Nanobody variants against a tetratricopeptide repeat protein

The target was a tetratricopeptide repeat protein, a member of a family built from stacked pairs of helices. The binding site centred on one helix, whose exposed face runs from a row of arginines to acidic and hydrophobic residues, and it extended onto neighbouring helices and loops. The binder was a 122-residue nanobody. All structures and binding effects described here were computed, and none was measured.

Target sequence: MTTYEEFQRATQFFDARDYIGAARLLAPVVADEPGNRAAVELLGRAYFHSAQLGRAERVLRDLVELDPGNGWAYEALARTLERRNRADEARRYRRLAAAMGAETSTGSEVSVTAANLA

Starting nanobody: QVQLVESGGALVQPGGSLRLSCAASGFTDITLNSRWYRQAPGKEREWVAGIEIRIGIPSYEDSVEGRFTISRDDARNTVYLQMNSLKPEDTAVYYCTKFVRSSSTGRYYYYWGQGTQVTVSS

Structure prediction before any mutation:
């Protein structure tokens, strides 16, 4: 099965709310293609929603380096850190998201709610 | 050849200190982050500490916060882990990693060292 086909299957698992199953399919995809932003993001979402918070944190830290303009990634990382009782670190990533929004010159501030972390 | 080589692992008594080194050679690519992981026998590898180069702020796993310090010496292309107040539960093989982006191809790579053994026992 190709990486594309595995990603498509993992998306189906995720859409069915089988987050553990989605993560199992995505972990090898990310290992093989660590720069694949879509796969890394979906894996981070799957770990977050299945309460695998240590794994979510590691993946989301990679995602903010891969995709520094991705406001969702910063907010998801911040929420993961808060659930791990690390509120000071979470606040730093939220500040970085605000600075990156200003730095990209598009004028958009990063704003992500808990409902957007799906 | 790109290589990461850990050193500094040893047997120490509880309460002791060690400094691990991770020397990088052959790297021409942009480093995005450097991390330390550890793996105790029969357990999954766990993240210990990291520093994202663009952000520049070190981060730590809860159980080591306040006891371990990650640092960098860019001139020597080396990352360190200073470990103080060592406990038996810190016993593990410690690995360093680098996440890099190739400046010529734009591709991303994860590199791992071979590990260095830390044993904390009375």
């Amino acid at each position: 099965m190709t990486t594309y086909e595995e990603f498509q299957r993992a998306t189906q698992f995720f859409d069915a709310r089988d987050y553990i199953g989605a993560a199992r399919l995505l972990a090898p995809v990310v290992a093989d293609e660590p720069g694949n932003r879509a796969a890394v993001e979906l894996l981070g979402r799957a770990y977050f929603h299945s309460a695998q918070l240590g794994r979510a944190e590691r993946v989301l830290r990679d995602l903010v380096e891969l995709d520094p303009g991705n406001g969702w990634a910063y907010e998801a990382l911040a929420r993961t850190l808060e659930r791990r009782n690390r509120a000071d670190e979470a606040r730093r990533y939220r500040r970085l998201a605000a600075a990156m929004g200003a730095e990209t010159s598009t004028g958009s501030e990063v704003s992500v709610t808990a409902a957007n972390l799906a | 050849q790109v290589q990461l080589v850990e050193s500094g692992g040893a047997l120490v008594q509880p309460g002791g200190s060690l400094r691990l080194s991770c020397a990088a050679s052959g790297f021409t690519d942009i480093t995005l982050n450097s991390r330390w992981y550890r793996q105790a026998p029969g357990k999954e590898r766990e993240w210990v500490a990291g520093i994202e180069i663009r952000i520049g702020i070190p981060s730590y796993e809860d159980s080591v916060e306040g006891r371990f310090t990650i640092s960098r010496d860019d001139a020597r292309n080396t990352v360190y882990l200073q470990m103080n107040s060592l406990k038996p539960e810190d016993t593990a093989v410690y690995y360093c990693t680098k996440f890099v982006r190739s400046s010529s191809t734009g591709r991303y790579y994860y590199y791992w060292g071979q590990g260095t053994q830390v044993t904390v026992s009375s």

Residues are numbered sequentially along each chain, not by an antibody scheme. The target's central helix presented R58, R61, D62, V64, E65 and L66, flanked by P34 and G35 in a loop and by Y74, R92, Y93 and L96 in later helices. In the starting model, all three of the nanobody's binding loops (CDR1, CDR2 and CDR3) met this surface, along with part of its framework. Each variant was made from the best design so far and compared with it.

1. E52D and R54P, both in CDR2, gave a much lower predicted affinity. Binder E52 had formed a salt bridge with target R61 and rested against E65. Binder R54 had paired with the charge of target E65 and hydrogen-bonded to Y74 and the backbone of V64. The variant could not be placed reliably on the target. Aspartate keeps the charge with less reach, while proline removes the charge and constrains the backbone, so either mutation could have been responsible. Neither was kept.

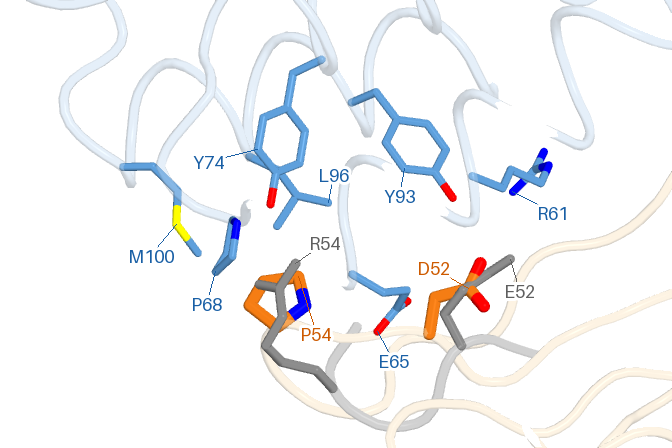
R54P and E52D near target R61, E65, Y74 and Y93, with old side chains in gray, new ones in orange and target residues in blue. Dashes in these pictures mark polar contacts in a single prediction; the text goes by what most predictions agree on, which may be fewer bonds.

2. With T31I in CDR1 and E52F in CDR2, predicted affinity was far lower. Binder T31 had made no lasting contact with the target, whereas E52 had supplied a negative partner for target R61. Phenylalanine cannot form that salt bridge and needs more room, which made it the likelier reason that no dependable complex emerged. An effect of T31I on loop shape could not be excluded, and both were dropped.

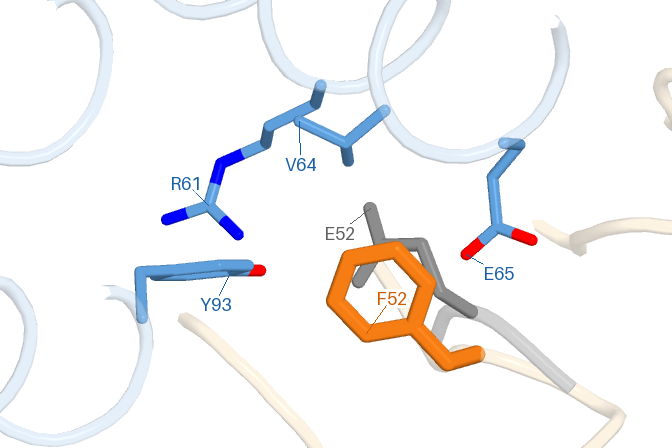
E52F, overlaid on the earlier design's pose, with target R61, V64, E65 and Y93.

3. The CDR3 mutation Y108S lowered predicted affinity sharply. Binder Y108 had lain against target P34, G35 and L66, where a loop runs beside the end of the central helix. That largely nonpolar patch suits a broad, flat ring, and serine was probably too small to cover it. The variant's binding position was uncertain, and the starting design was retained.

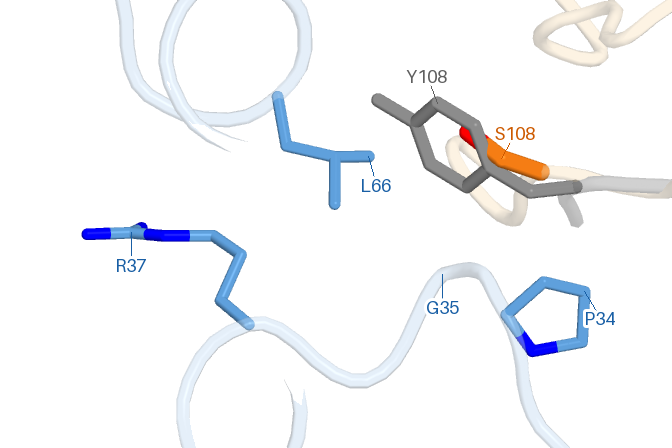
Y108S beside target P34, G35, R37 and L66.

4. Combining R54P in CDR2 with S103R in CDR3 left predicted affinity much lower. Binder S103 had no stable target contact to lose, but proline at 54 could not reproduce the arginine's bonds to target V64, E65 and Y74. No reliable pose was found, and the pair was discarded. Suspicion fell on R54P, which variant 1 shared, although it had been accompanied by another mutation both times.

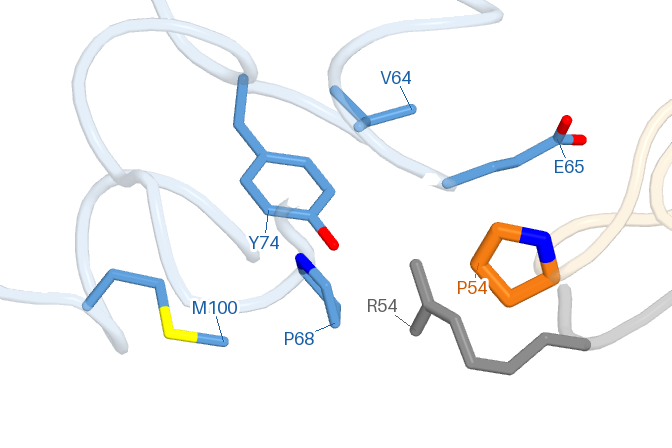
R54P with target V64, E65, P68 and Y74.

5. Predicted affinity was far lower for Y108F in CDR3. Phenylalanine retained the ring that had covered target P34, G35 and L66 and lacked only the hydroxyl, yet the complex was no longer well defined. The contacts did not explain this, since binder Y108 had shown no hydrogen bond to the target. The hydroxyl may have helped to position the ring or its loop. Tyrosine stayed.

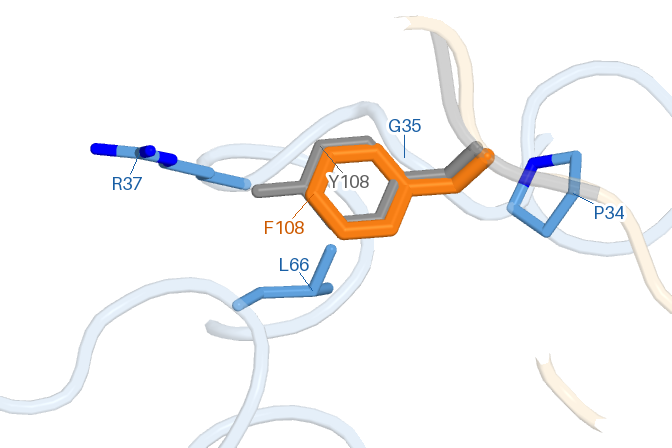
Y108F next to target P34, G35, R37 and L66.

6. Y110R, in CDR3, gave a much higher predicted affinity. Binder Y110 had hydrogen-bonded to target D62, and the arginine formed a salt bridge with the same residue. That aspartate had also been the partner of binder N33 and R35 in the starting model, making it a focus of the polar interface. A long, positive side chain probably suited it better because it added charge attraction while still offering hydrogen-bond donors. This variant became the best design so far, and R110 was carried forward.

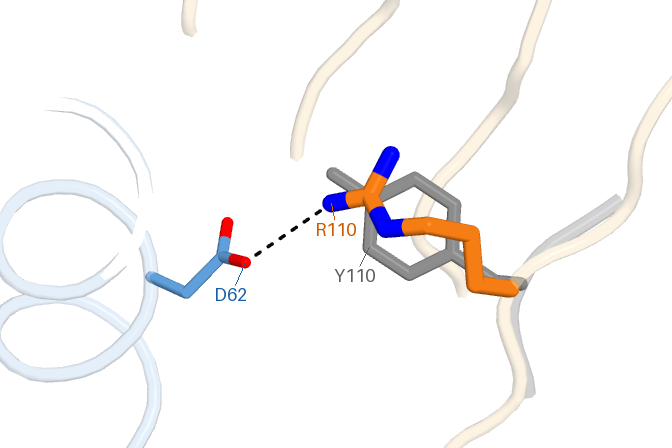
Y110R and target D62.

7. When S59E in CDR2 was paired with R110H in CDR3, predicted affinity came out far lower than for the Y110R design. Binder S59 had only grazed target E57, R61, R86 and E89, a patch of mixed charge where a glutamate could meet repulsion as well as attraction. Histidine at 110 was unlikely to preserve the salt bridge to target D62. The variant had no trustworthy pose, this comparison could not separate the two effects, and neither mutation was kept.

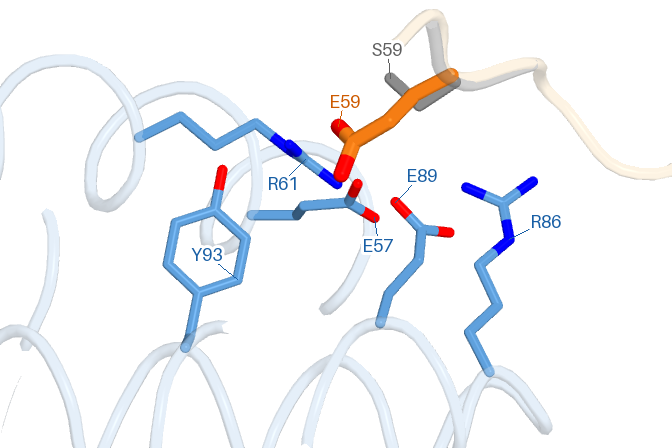
S59E, superimposed on the earlier design's pose, among target E57, R61, R86 and E89.

8. N33Y in CDR1 resulted in a much lower predicted affinity. Binder N33 had hydrogen-bonded to target D62 using a compact amide. Tyrosine can also donate a hydrogen bond, but from the far end of a bulky ring, so it may have overshot the aspartate or crowded the central helix. The model did not settle on a binding arrangement, and asparagine was retained.

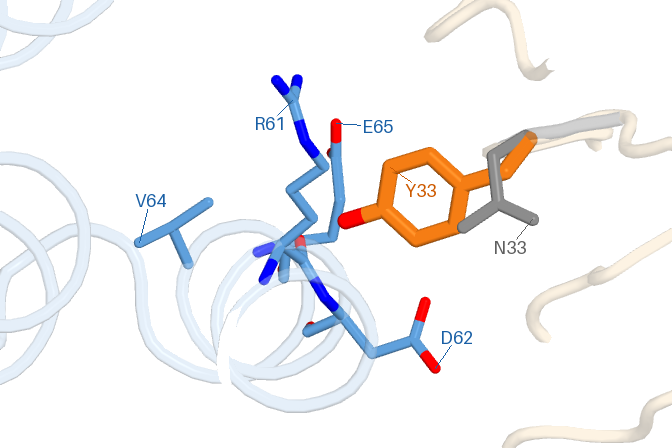
N33Y, placed on the earlier design's pose, with target R61, D62, V64 and E65.

9. Predicted affinity fell steeply with I55E in CDR2. Binder I55 had made a hydrophobic contact with target Y93, on a helix beside the central one. Glutamate would bring a charge against that aromatic surface, and the cost of shedding its surrounding water was a plausible reason for the loss. The variant yielded no convincing complex and was set aside.

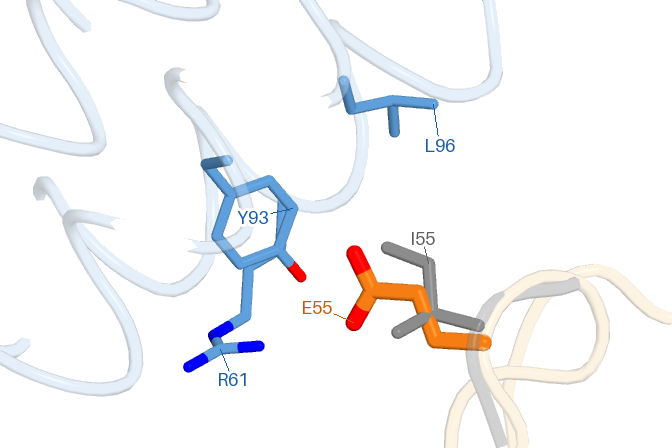
I55E, overlaid on the earlier design's pose, near target R61, Y93 and L96.

10. R110H alone made predicted affinity far lower. Binder R110 had formed a salt bridge with target D62, and with histidine the nanobody had no secure placement. Histidine is mostly uncharged at neutral pH and is shorter than either arginine or the original tyrosine, so it probably lacked both charge and reach. This mutation was enough to account for the loss in variant 7, leaving the effect of S59E unknown. R110 remained.

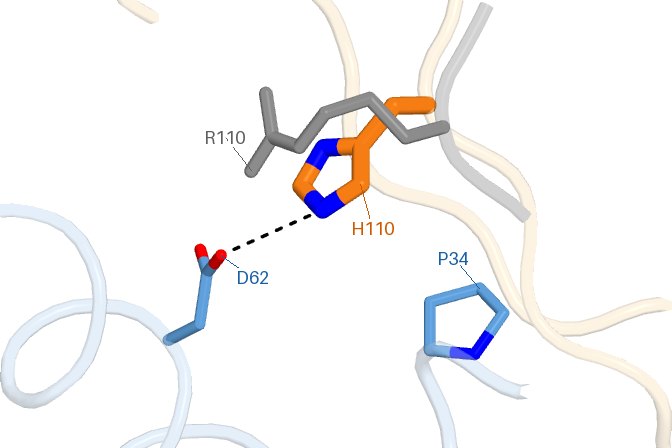
R110H with target P34 and D62.

11. For Y108I in CDR3, predicted affinity was much lower. In the best design so far, binder Y108 sat against target G35 and L66. Isoleucine is hydrophobic, but its short, branched shape differs from a flat ring, and the variant's pose was unresolved. Together with the phenylalanine result, this suggested that nonpolar character alone was insufficient here. The mutation was dropped.

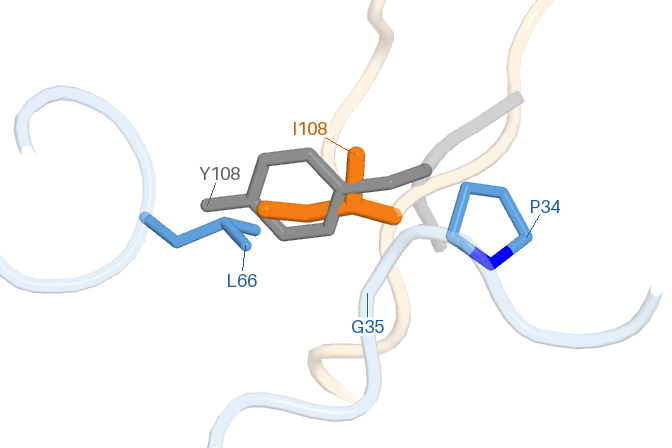
Y108I beside target P34, G35 and L66.

12. The CDR2 pair E52W and R54N lowered predicted affinity greatly. In the best design so far, binder E52 lay along target R61, formed a salt bridge with it and hydrogen-bonded to Y93. Binder R54 made a salt bridge with target E65 and a hydrogen bond with Y74. The loop thus offered an opposite charge to each of two residues one helical turn apart. Tryptophan and asparagine removed both charges, which may explain why no reliable complex was obtained, though their separate effects were unknown. Both were discarded.

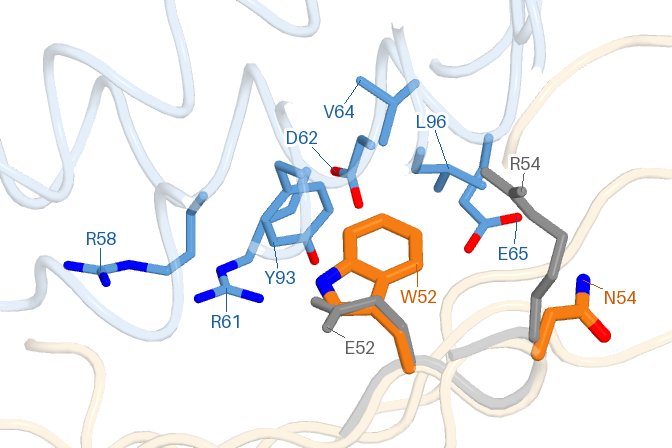
E52W and R54N, superimposed on the earlier design's pose, with target R58, R61, D62, E65 and Y93.

13. Y108T in CDR3 produced a far lower predicted affinity. Threonine carries a hydroxyl, but close to the backbone, and it probably could not span the surface of target G35 and L66 as tyrosine had. The binding position became uncertain, and Y108 was kept. Small polar, aliphatic and plain aromatic replacements had now all fared poorly, suggesting that the ring and its hydroxyl were needed together.

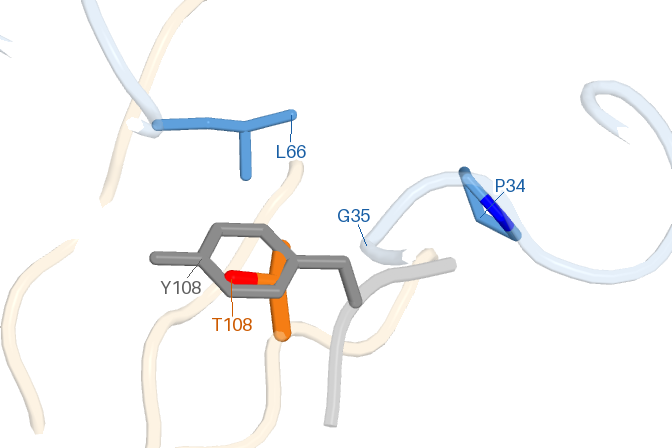
Y108T near target P34, G35 and L66.

14. With E52Q and S59I, both in CDR2, predicted affinity was much lower. Glutamine nearly matches the shape of binder E52 and might still hydrogen-bond to target Y93, but it cannot form the salt bridge with R61. Isoleucine at binder position 59 added nonpolar bulk where serine had only brushed the charged target residues E57, R61, R86 and E89. Either change could have left the complex so poorly defined, and neither was carried forward.

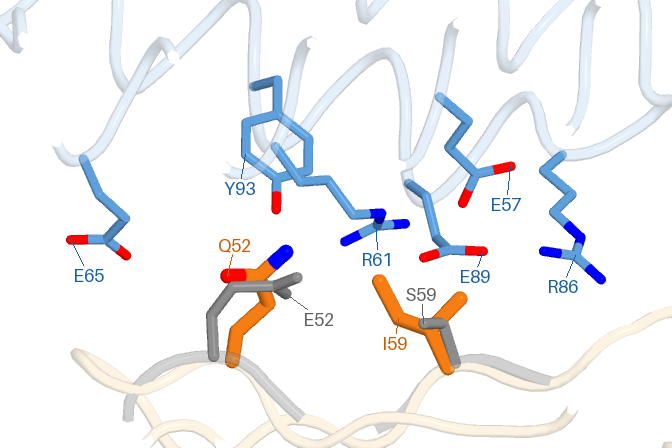
E52Q and S59I, placed on the earlier design's pose, among target E57, R61, E65, R86, E89 and Y93.

15. R54P in CDR2 together with Y108F in CDR3 gave a far lower predicted affinity. The mutations affected both flanks of the interface, where binder R54 had engaged target E65 and Y74 and binder Y108 had covered target G35 and L66. No dependable pose remained. Each mutation had appeared in unfavorable variants of the starting design, and the added salt bridge from binder R110 evidently did not offset the pair. The Y110R design was retained.

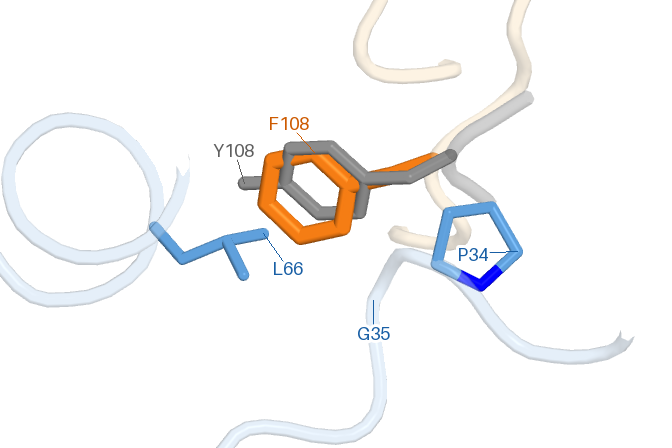
Y108F with target P34, G35 and L66.

16. Predicted affinity was higher with D29F in CDR1 and S103R in CDR3. Neither position made a persistent target contact before or after, so direct contacts did not explain the gain. The mutations might have altered loop conformations, or the more positive nanobody might have suited the acidic part of the site. Neither could be credited individually, since S103R had otherwise appeared only with R54P and D29F had not been tried before. Both were carried forward with R110 as the best design so far.

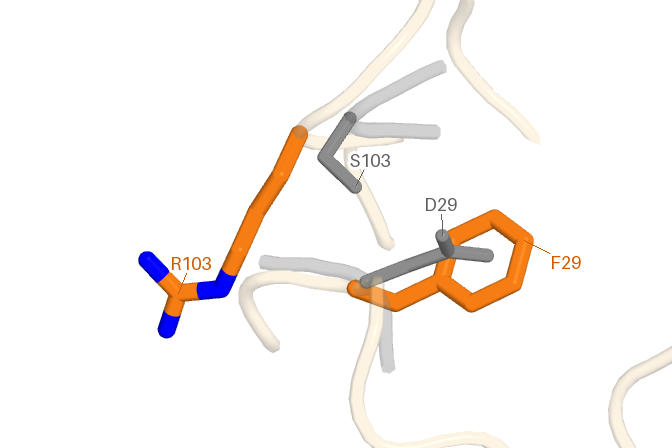
D29F and S103R, with no target residue close enough to be drawn.

17. R35Y in CDR1 lowered predicted affinity sharply. Binder R35 had formed a salt bridge with target D62, lain against target R58 and hydrogen-bonded to that residue's backbone. Arginine's flexible chain and multiple donors allowed it to link successive turns of the helix, which a rigid, neutral tyrosine probably could not do. The variant could not be positioned with confidence, and R35 was kept.

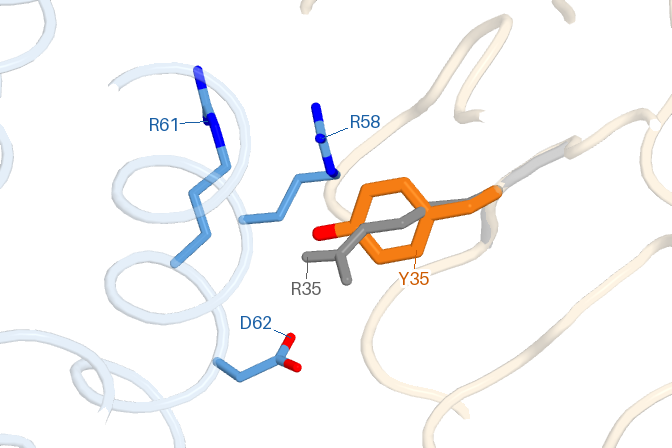
R35Y, overlaid on the earlier design's pose, beside target R58, R61 and D62.

18. On its own, R54P in CDR2 left predicted affinity much lower. Binder R54 had rested against target E65, paired with its charge and hydrogen-bonded to Y74, whereas the proline variant had no clear binding mode. This suggested that R54P could have accounted for the losses in variants 1, 4 and 15, although it did not clear the accompanying mutations. Lost side-chain bonds and a distorted loop both remained possible causes. The mutation was rejected.

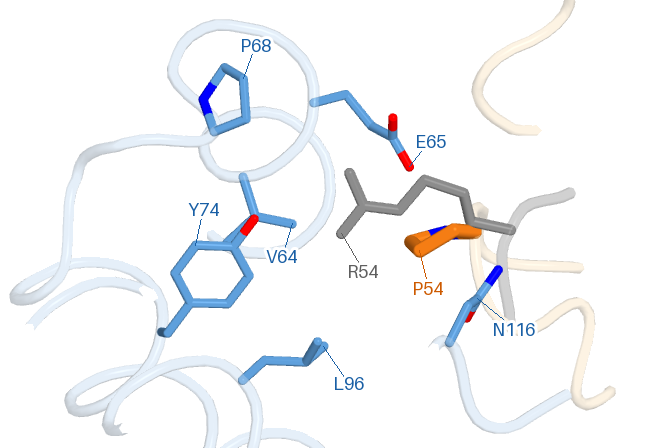
R54P, superimposed on the earlier design's pose, with target V64, E65, P68 and Y74.

The best design overall was variant 16, which carried D29F, S103R and Y110R. Its predicted affinity was much higher than that of the starting nanobody, and its interface was modelled with confidence.

Final nanobody: QVQLVESGGALVQPGGSLRLSCAASGFTFITLNSRWYRQAPGKEREWVAGIEIRIGIPSYEDSVEGRFTISRDDARNTVYLQMNSLKPEDTAVYYCTKFVRSRSTGRYYRYWGQGTQVTVSS

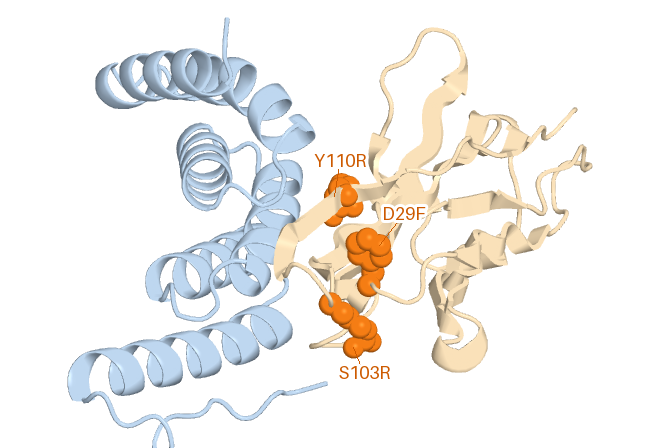
The whole final complex, with the target in pale blue, the binder in pale orange and the side chains that differ from the start as orange spheres.

Against this target, the predictions favored surrounding target D62 with positive charges and hydrogen-bond donors: arginine at binder positions 35 and 110, and a compact asparagine at 33. They also favored arginine at binder position 54, facing target E65 and Y74. Glutamate at binder position 52 appeared to suit target R61, but it was never mutated alone, and the final model showed only packing between them. The binder pair F29 and R103 was favored without any steady contact of its own.

Around this polar centre, the predictions favored tyrosine at binder position 108, against target G35 and L66, and a hydrophobic isoleucine at 55, against target Y93. Further packing came from binder L32 on target E65, W47 on target R58, I57 on target R92 and F99 on target P34, D62 and L66, though none of these positions was varied. The changes to avoid, by these predictions, were tyrosine at binder position 33 or 35, proline at 54, glutamate at 55, histidine at 110, and replacement of Y108, even by phenylalanine.